User: A glutamate on one helix of this target, a putative DNA binding protein, lies against several side chains of a nanobody.

The target sequence is: MKYSRQEVARRIREARIARRMSQKALGDLVDMNSTAICRTETGQRTVTLEQAAAIAEVLGIDFGQLLGHSTDEILTPAGELRIMADRLLVIADVLDAATRTDTEESQP

The starting nanobody is: QVQLVESGGGLVRTGGSLRLSCAASGSGSRIYMVKWYRQAPGLQREWIATILSNGKTGYASSVEGRFTGSRENEETVYLYLNNLEPEDTAVYYCEVAIGPFRERYWGQGTQVTVSS

The two are predicted to dock like this:
Amino acid sequence: MKYSRQEVARRIREARIARRMSQKALGDLVDMNSTAICRTETGQRTVTLEQAAAIAEVLGIDFGQLLGHSTDEILTPAGELRIMADRLLVIADVLDAATRTDTEESQP
Amino acid sequence: QVQLVESGGGLVRTGGSLRLSCAASGSGSRIYMVKWYRQAPGLQREWIATILSNGKTGYASSVEGRFTGSRENEETVYLYLNNLEPEDTAVYYCEVAIGPFRERYWGQGTQVTVSS
């Protein structure tokens, strides 16, 4: 995460409330219990990039905006590249999880 | 170009049931997420349900327990509307997120009308 836990927390809470989505509904969708969502929204818990991406998609907000980028920054070529890089990291994490069975198959 | 078509709407009495469908066309891409919304006349569009490709679902409190989403196949998702009330009268829309970059596509809407 490029931004403070508190900045991300505020953006998640505001976006969820704007959608009239309960903490339970958000948690069910991103595989976090409602207590974990509450702690995330109060800045008491850090989210991974994978969790942040899932939350952004569920809430229908731009991933760059969740990470603290302004709208002006998002519209620049450099800002777009930074957002694309963060999304590629999420995809890489998903691919790593999918390939862990290959690691298990290589046991002596 | 992907296009979404919602169907299954209609007129039903209070307490009745309907099955809405959201079908993608012009796409061979895997659907990652389907969101359902509704918009009553004069009101803002309201999120009501999300169905993920991994089977997880989430519902707005206004419909939880009455509405159930399910995936029929890679291109079609259903939303079952049970115990309908006049307040459920709205145009229902689906939005899908497709592929690793989660491109979003909207349908044109289907009308649901619940009579007293």
């Amino acid at each position: 995460m490029k931004y403070s836990r508190q900045e991300v927390a505020r953006r998640i809470r505001e976006a969820r409330i704007a959608r009239r989505m309960s903490q339970k509904a958000l948690g069910d969708l991103v595989d976090m219990n409602s207590t974990a969502i509450c702690r995330t929204e109060t800045g008491q818990r850090t989210v991974t990039l994978e969790q942040a991406a899932a939350i952004a998609e569920v809430l229908g907000i731009d991933f760059g905006q969740l990470l603290g980028h302004s709208t002006d920054e998002i519209l620049t070529p450099a800002g777009e590249l930074r957002i694309m890089a963060d999304r590629l990291l999420v995809i890489a994490d998903v691919l790593d999880a999918a390939t862990r069975t290959d690691t298990e198959e290589s046991q002596p | 170009q992907v296009q979404l078509v919602e169907s299954g709407g209609g007129l039903v009495r209070t307490g009745g049931s309907l099955r809405l469908s959201c079908a993608a066309s012009g796409s061979g891409s895997r659907i990652y997420m389907v969101k359902w919304y509704r918009q009553a006349p004069g009101l803002q569009r309201e999120w009501i349900a999300t169905i993920l490709s991994n089977g997880k679902t989430g519902y707005a409190s206004s419909v939880e327990g009455r509405f159930t989403g399910s995936r029929e196949n890679e291109e079609t998702v259903y939303l079952y509307l049970n115990n309908l009330e006049p307040e459920d009268t709205a145009v229902y829309y689906c939005e899908v997120a497709i592929g690793p970059f989660r491109e979003r596509y909207w349908g044109q809407g289907t009308q649901v009308t619940v009579s007293s």

How do the two meet?

Model: That glutamate, target E57, forms a salt bridge with nanobody R102 and touches Y32 and M33. Nanobody K35 hydrogen-bonds to the backbone of target E57 and V58. Nearby, nanobody T50 and L52 rest on target L29, K56 pairs with target D31, and framework E64 pairs with target K24. All structures and shifts in binding here are computed, with none measured. Numbering runs sequentially along each chain rather than by an antibody scheme.

User: Every change is in the nanobody, and each mutant is compared with the working design, the best so far. Take Y32->F + L52->F + G58->Q. Y32 in CDR1 touches target E57, while in CDR2, L52 rests on target L29 and G58 grazes it.

Model: This mutant is far less likely to bind, by the model, and has no reliable placement. Two larger side chains near target L29 may crowd it, though the lost tyrosine hydroxyl could also matter.

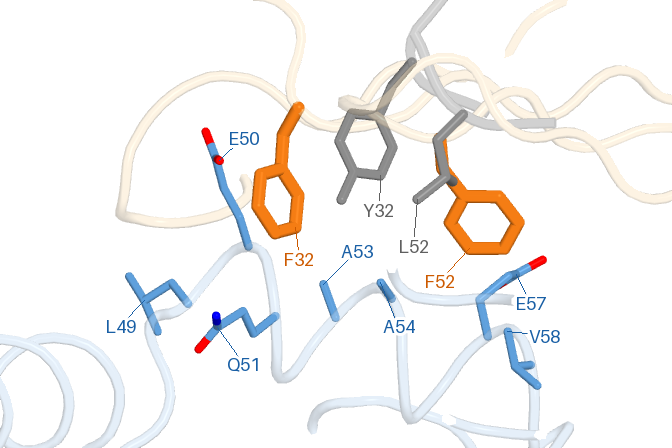
L52->F and Y32->F near target A54, E57 and V58, with old side chains gray, new ones orange and target residues blue. In every panel, a dashed line is a polar contact in that particular model; the text counts only contacts that most of the models share.

User: What about T57->G + Y59->R + R102->K? In CDR2, T57 brushes target D28 and L29, and Y59 brushes target A25. R102 in CDR3 bridges to target E57.

Model: The set is predicted to be strongly deleterious, leaving the docking uncertain. Lysine keeps the charge but lacks arginine's broad hydrogen-bonding head, which may suit the glutamate better. The CDR2 changes could equally be responsible.

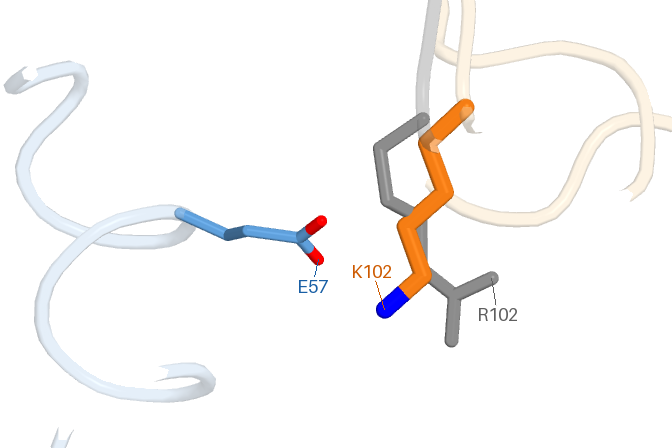
R102->K beside target E57, laid onto the earlier design's pose.

User: And Y32->N + V34->A + P100->G? Y32 lies against target E57, while V34 in CDR1 and P100 in CDR3 make no lasting contact.

Model: By the model, it is much less likely to bind, and no dependable complex emerges. Losing the ring beside target E57 or loosening CDR3 with glycine might explain that, but the three changes cannot be separated.

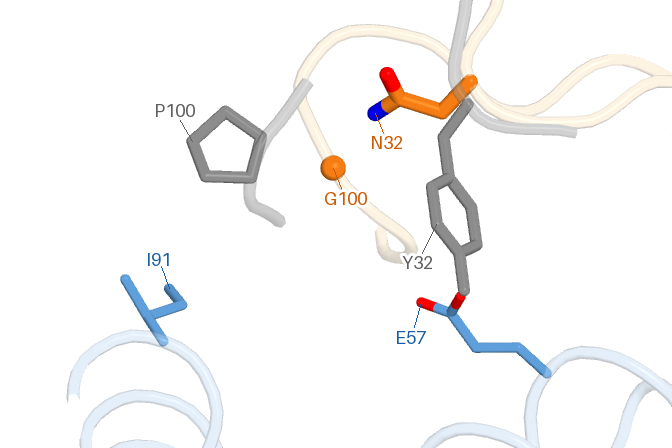
Y32->N and P100->G with target E57 and I91, laid onto the earlier design's pose.

User: How does Y32->H + T50->V + T57->S fare? Y32 meets target E57, T50 in CDR2 sits on target L29, and T57 skims target D28 and L29.

Model: It is predicted to be deleterious, with an uncertain binding position. Valine is about threonine's size, so any cost there may come from losing the hydroxyl, though nothing isolates that change.

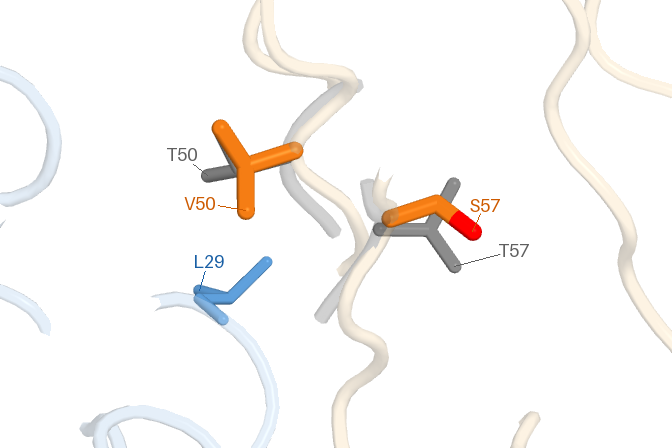
T50->V and T57->S near target L29.

User: Consider L52->F + Y59->D + R102->H, at the residues touching target L29, A25 (lightly) and E57, respectively.

Model: The mutant is far less likely to bind, by the model, which cannot place it with confidence. Histidine is shorter than arginine and mostly uncharged, so it probably gives up the salt bridge. The bulky phenylalanine and the new acid may add to the cost.

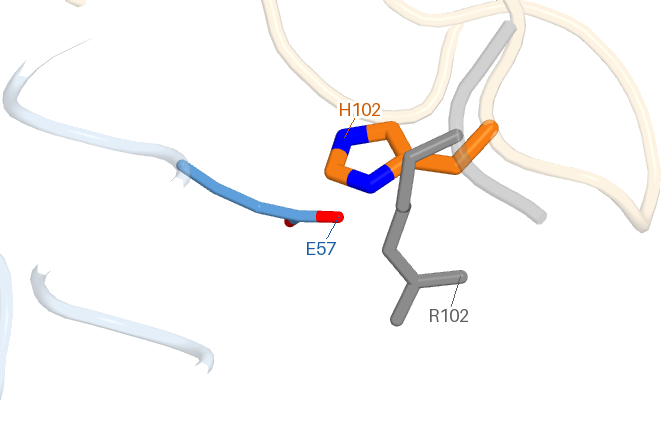
R102->H beside target E57, laid onto the earlier design's pose.

User: What of R30->S + K56->R + P100->V? K56 in CDR2 forms a salt bridge with target D31, while R30 in CDR1 and P100 have no steady partner.

Model: These changes are predicted to be beneficial, and the mutant becomes the working design. R56 keeps the salt bridge, adds a hydrogen bond to the backbone of target D28, and lies against D28 and L29. V100 reaches the hydrophobic target residues I91 and L95, while S30 makes no steady contact. Either new set of contacts could account for the gain.

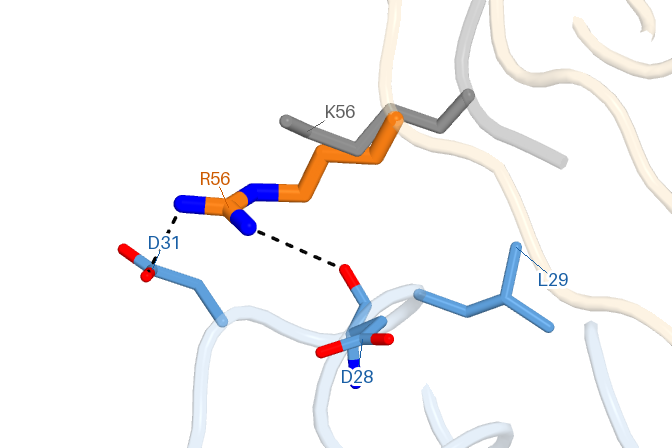
K56->R with target D28, L29 and D31.

User: From there, take Y32->G + R56->K + F101->Y. Y32 touches target E57, R56 spans target D28, L29 and D31, and F101 in CDR3 leans on target I91.

Model: The prediction is strongly deleterious, with no trustworthy arrangement of the pair. Glycine removes a side chain, lysine probably gives up arginine's extra contacts, and tyrosine brings a hydroxyl toward a greasy surface. Lysine served in the starting design, so it is unlikely to be the whole explanation.

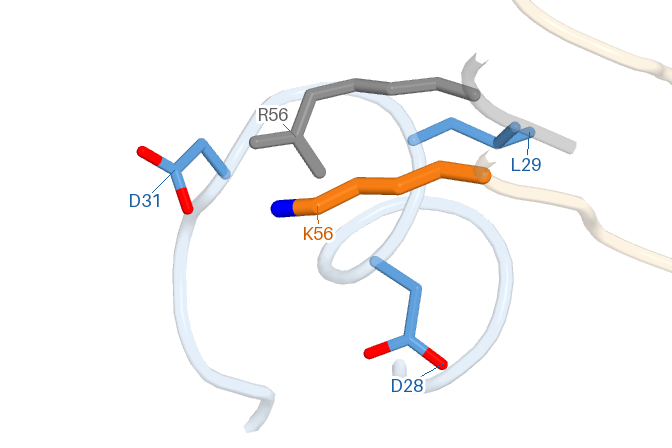
R56->K with target D28, L29 and D31.

User: What happens with L52->I + I98->A + R104->P? L52 rests on target L29, and the two CDR3 residues have no regular contact.

Model: This mutant is more likely to bind, by the model, and takes over as the working design. I52 still covers target L29, and nanobody M33 regains contact with target V58. A98 and P104 make no steady contact. Isoleucine may fit more snugly, or CDR3 may be better shaped, but the contacts do not settle which.

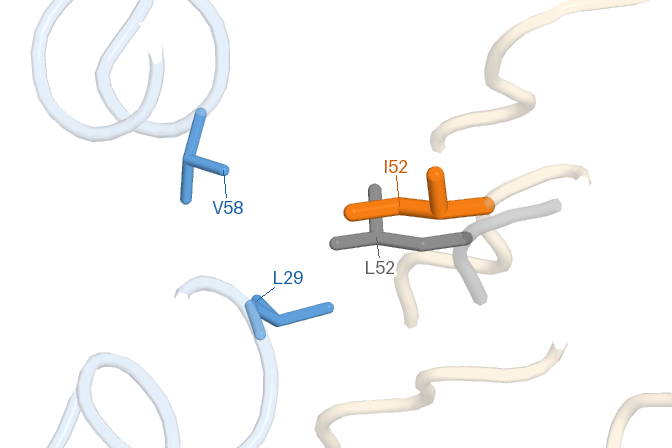
L52->I near target L29 and V58.

User: And I52->T + R56->H + T57->R? I52 and R56 both touch target L29, R56 pairs with target D31, and T57 grazes target D28 and L29.

Model: Together they are predicted to be highly deleterious, and the complex is poorly defined. Threonine offers the leucine less hydrophobic surface, and histidine is a weak partner for the aspartate. An arginine one position along apparently does not compensate.

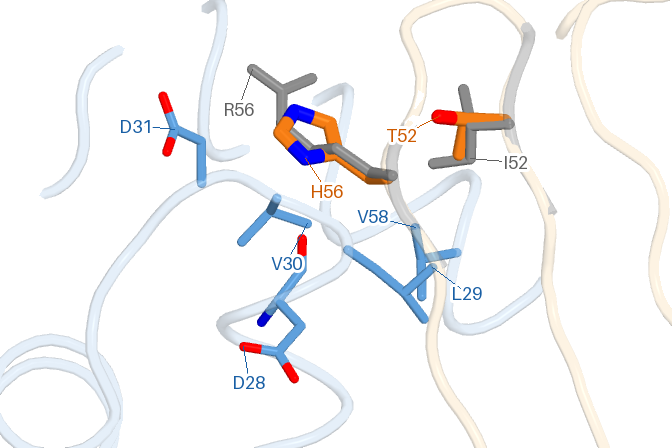
R56->H and I52->T near target D28, L29, D31 and V58, laid onto the earlier design's pose.

User: Suppose the changes are R56->I + Y59->S + R102->V. R56 bridges to target D31, Y59 brushes target A25, and R102 bridges to target E57 while touching target V94.

Model: Then the nanobody is much less likely to bind, by the model, and finds no convincing position. Neither isoleucine nor valine can pair with an acid, so losing both salt bridges is a plausible cause.

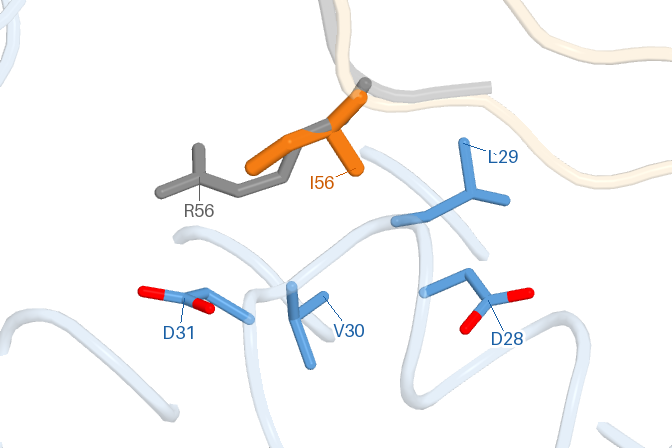
R56->I near target D28, L29 and D31, laid onto the earlier design's pose.

User: What does V34->A do alone? V34 has no steady contact with the target.

Model: It is predicted to be beneficial and joins the working design. A34 makes no steady contact either, so any effect is presumably indirect, perhaps a shift in its neighbors M33 and K35, which do meet the target. The earlier mutant containing this change may therefore have suffered from its other two.

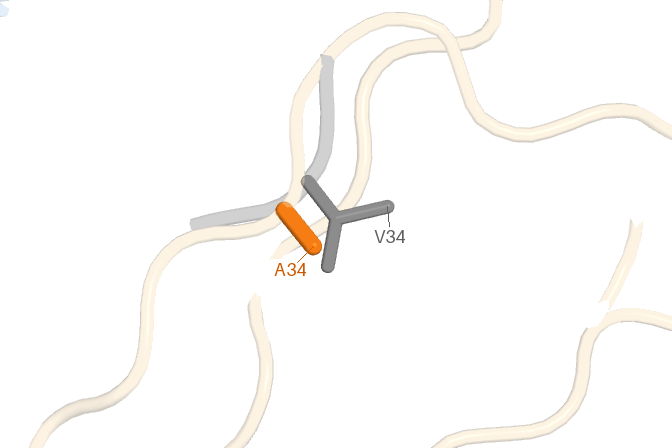
V34->A, with no target residue close enough to be drawn.

User: And R56->P alone? R56 hydrogen-bonds to the backbone of target D28, touches L29 and pairs with D31.

Model: By the model, this mutant is far less likely to bind, and its placement is unreliable. Proline supplies neither the charge nor the hydrogen bond, and may also distort CDR2. As a single change, it shows that the prediction is sensitive to this position.

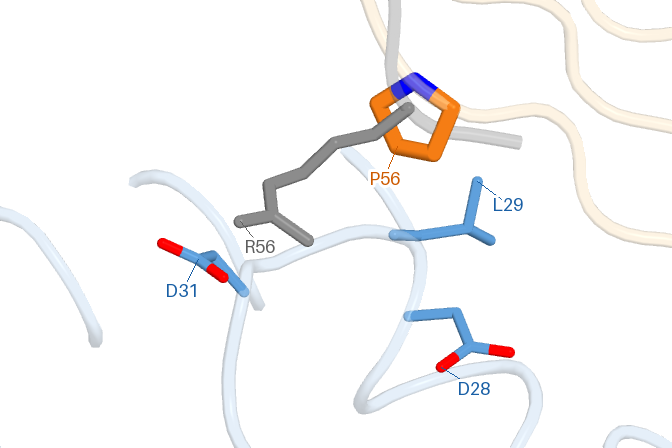
R56->P near target D28, L29 and D31.

User: How about Y32->K + T50->P + Y59->S? Y32 now only skims target E57, T50 sits on target L29, and Y59 lightly meets target A25.

Model: The combination is predicted to be severely deleterious, without a settled docking. Lysine might in principle pair with the glutamate, but proline could disrupt the strand leading into CDR2, and serine removes an aromatic ring.

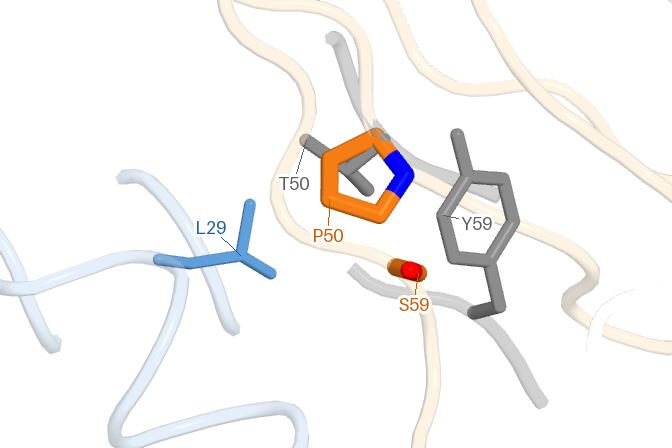
T50->P and Y59->S with target L29, laid onto the earlier design's pose.

User: Take K35->R + T50->V + F101->Y. K35 in CDR1 bonds to the backbone of target E57 and V58, and T50 touches target L29. F101 now nestles among target A53, F63, R87, V90 and I91, with its backbone hydrogen-bonded to target E57.

Model: This mutant is much less likely to bind, by the model, and yields no credible complex. Arginine may be too large for the lysine's spot, and tyrosine's hydroxyl may not suit a largely hydrophobic pocket. Valine's missing hydroxyl is another candidate.

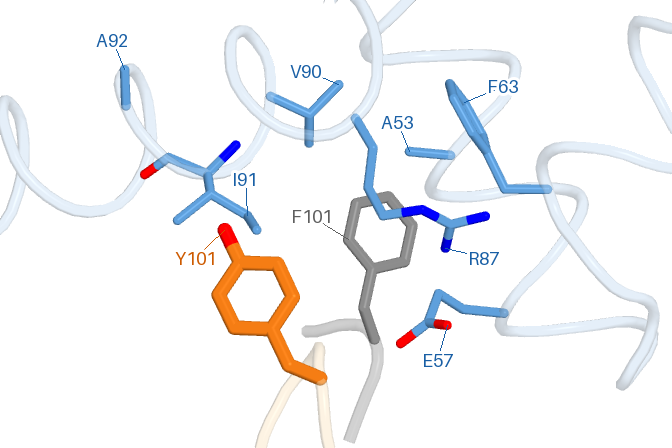
F101->Y among target A53, E57, F63, R87, V90 and I91, laid onto the earlier design's pose.

User: What about G58->S? That CDR2 glycine just brushes target A25 and L29.

Model: It is predicted to be strongly deleterious, leaving the binding position in doubt. The target helix probably passes too close to leave room for a side chain, which also fits the earlier glutamine mutant.

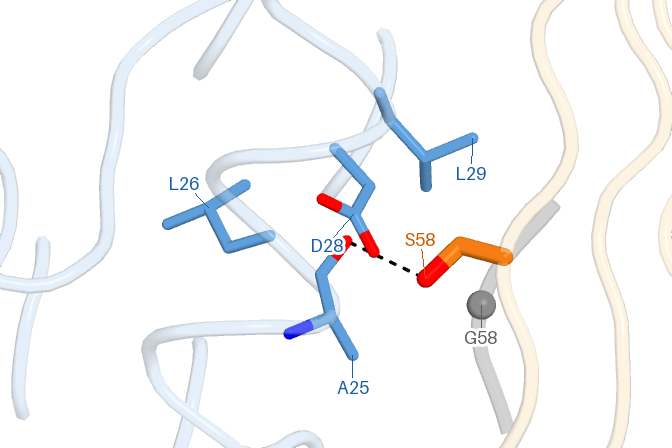
G58->S beside target A25, L26, D28 and L29.

User: And T50->L, replacing the threonine that rests on target L29?

Model: That makes the nanobody far less likely to bind, by the model, with no secure placement. Leucine against leucine sounds compatible, but the space may be tight. Since the valine and proline mutants also lost ground, albeit alongside other changes, threonine's compact shape and hydroxyl may both matter.

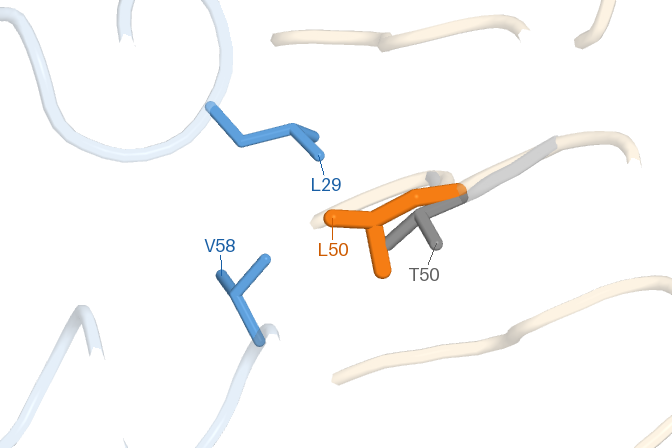
T50->L near target L29 and V58, laid onto the earlier design's pose.

User: What of Y32->H + Y59->N + F101->L? Y32 and Y59 graze target E57 and A25, respectively, and F101 occupies the pocket around target F63.

Model: The mutant is predicted to be deleterious. H32 gains a hydrogen bond to target E57, and N59 still grazes target A25. L101 keeps the backbone hydrogen bond and most pocket contacts, and touches target E57, but no longer reaches target I91. The salt bridge between nanobody E64 and target K24 also disappears. These losses may outweigh the new bond.

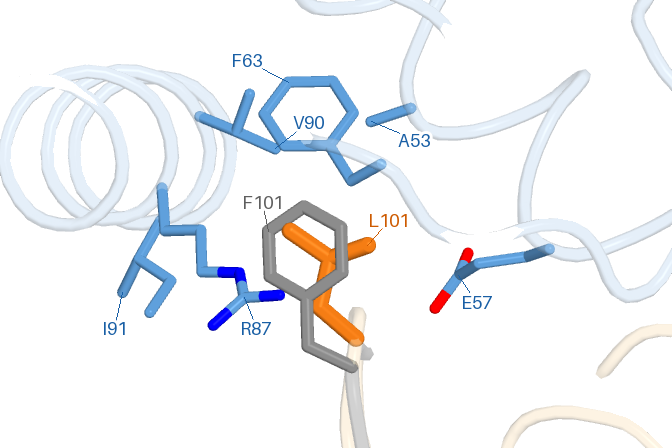
F101->L among target A53, E57, F63, R87, V90 and I91.

User: Which design is best overall?

Model: The one carrying R30->S + V34->A + L52->I + K56->R + I98->A + P100->V + R104->P. It is far more likely to bind than the start, by the model, and its interface is predicted with confidence.

Its sequence is: QVQLVESGGGLVRTGGSLRLSCAASGSGSSIYMAKWYRQAPGLQREWIATIISNGRTGYASSVEGRFTGSRENEETVYLYLNNLEPEDTAVYYCEVAAGVFREPYWGQGTQVTVSS

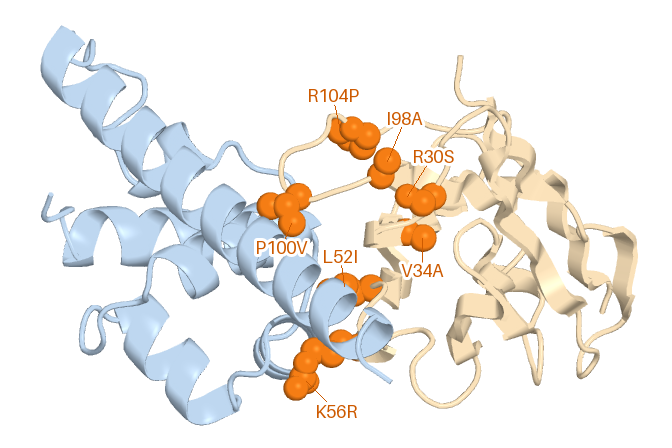
The final complex, with the target pale blue, the nanobody pale orange and side chains that differ from the start as orange spheres.

User: So what does this target want from a binder?

Model: The predictions favor hydrophobic contacts flanked by positive charges. Around target L29, they favor a compact threonine at nanobody position 50, an aliphatic residue such as isoleucine at 52, and glycine at 58. Arginine at 56 reaches both target D31 and the backbone of D28.

At target E57 and V58, they favor nanobody M33 for packing and K35 for backbone hydrogen bonds, with a small alanine between them. F101 fills the pocket of target A53, F63, R87, V90 and I91, while V100 covers target V94. In the framework, W47 meets target M21 and E64 pairs with target K24.

The clearest things to avoid are proline at nanobody position 56, leucine at 50 and even a small side chain at 58. Keeping Y32, Y59, F101 and R102 also looks prudent, though they were only ever replaced alongside other changes.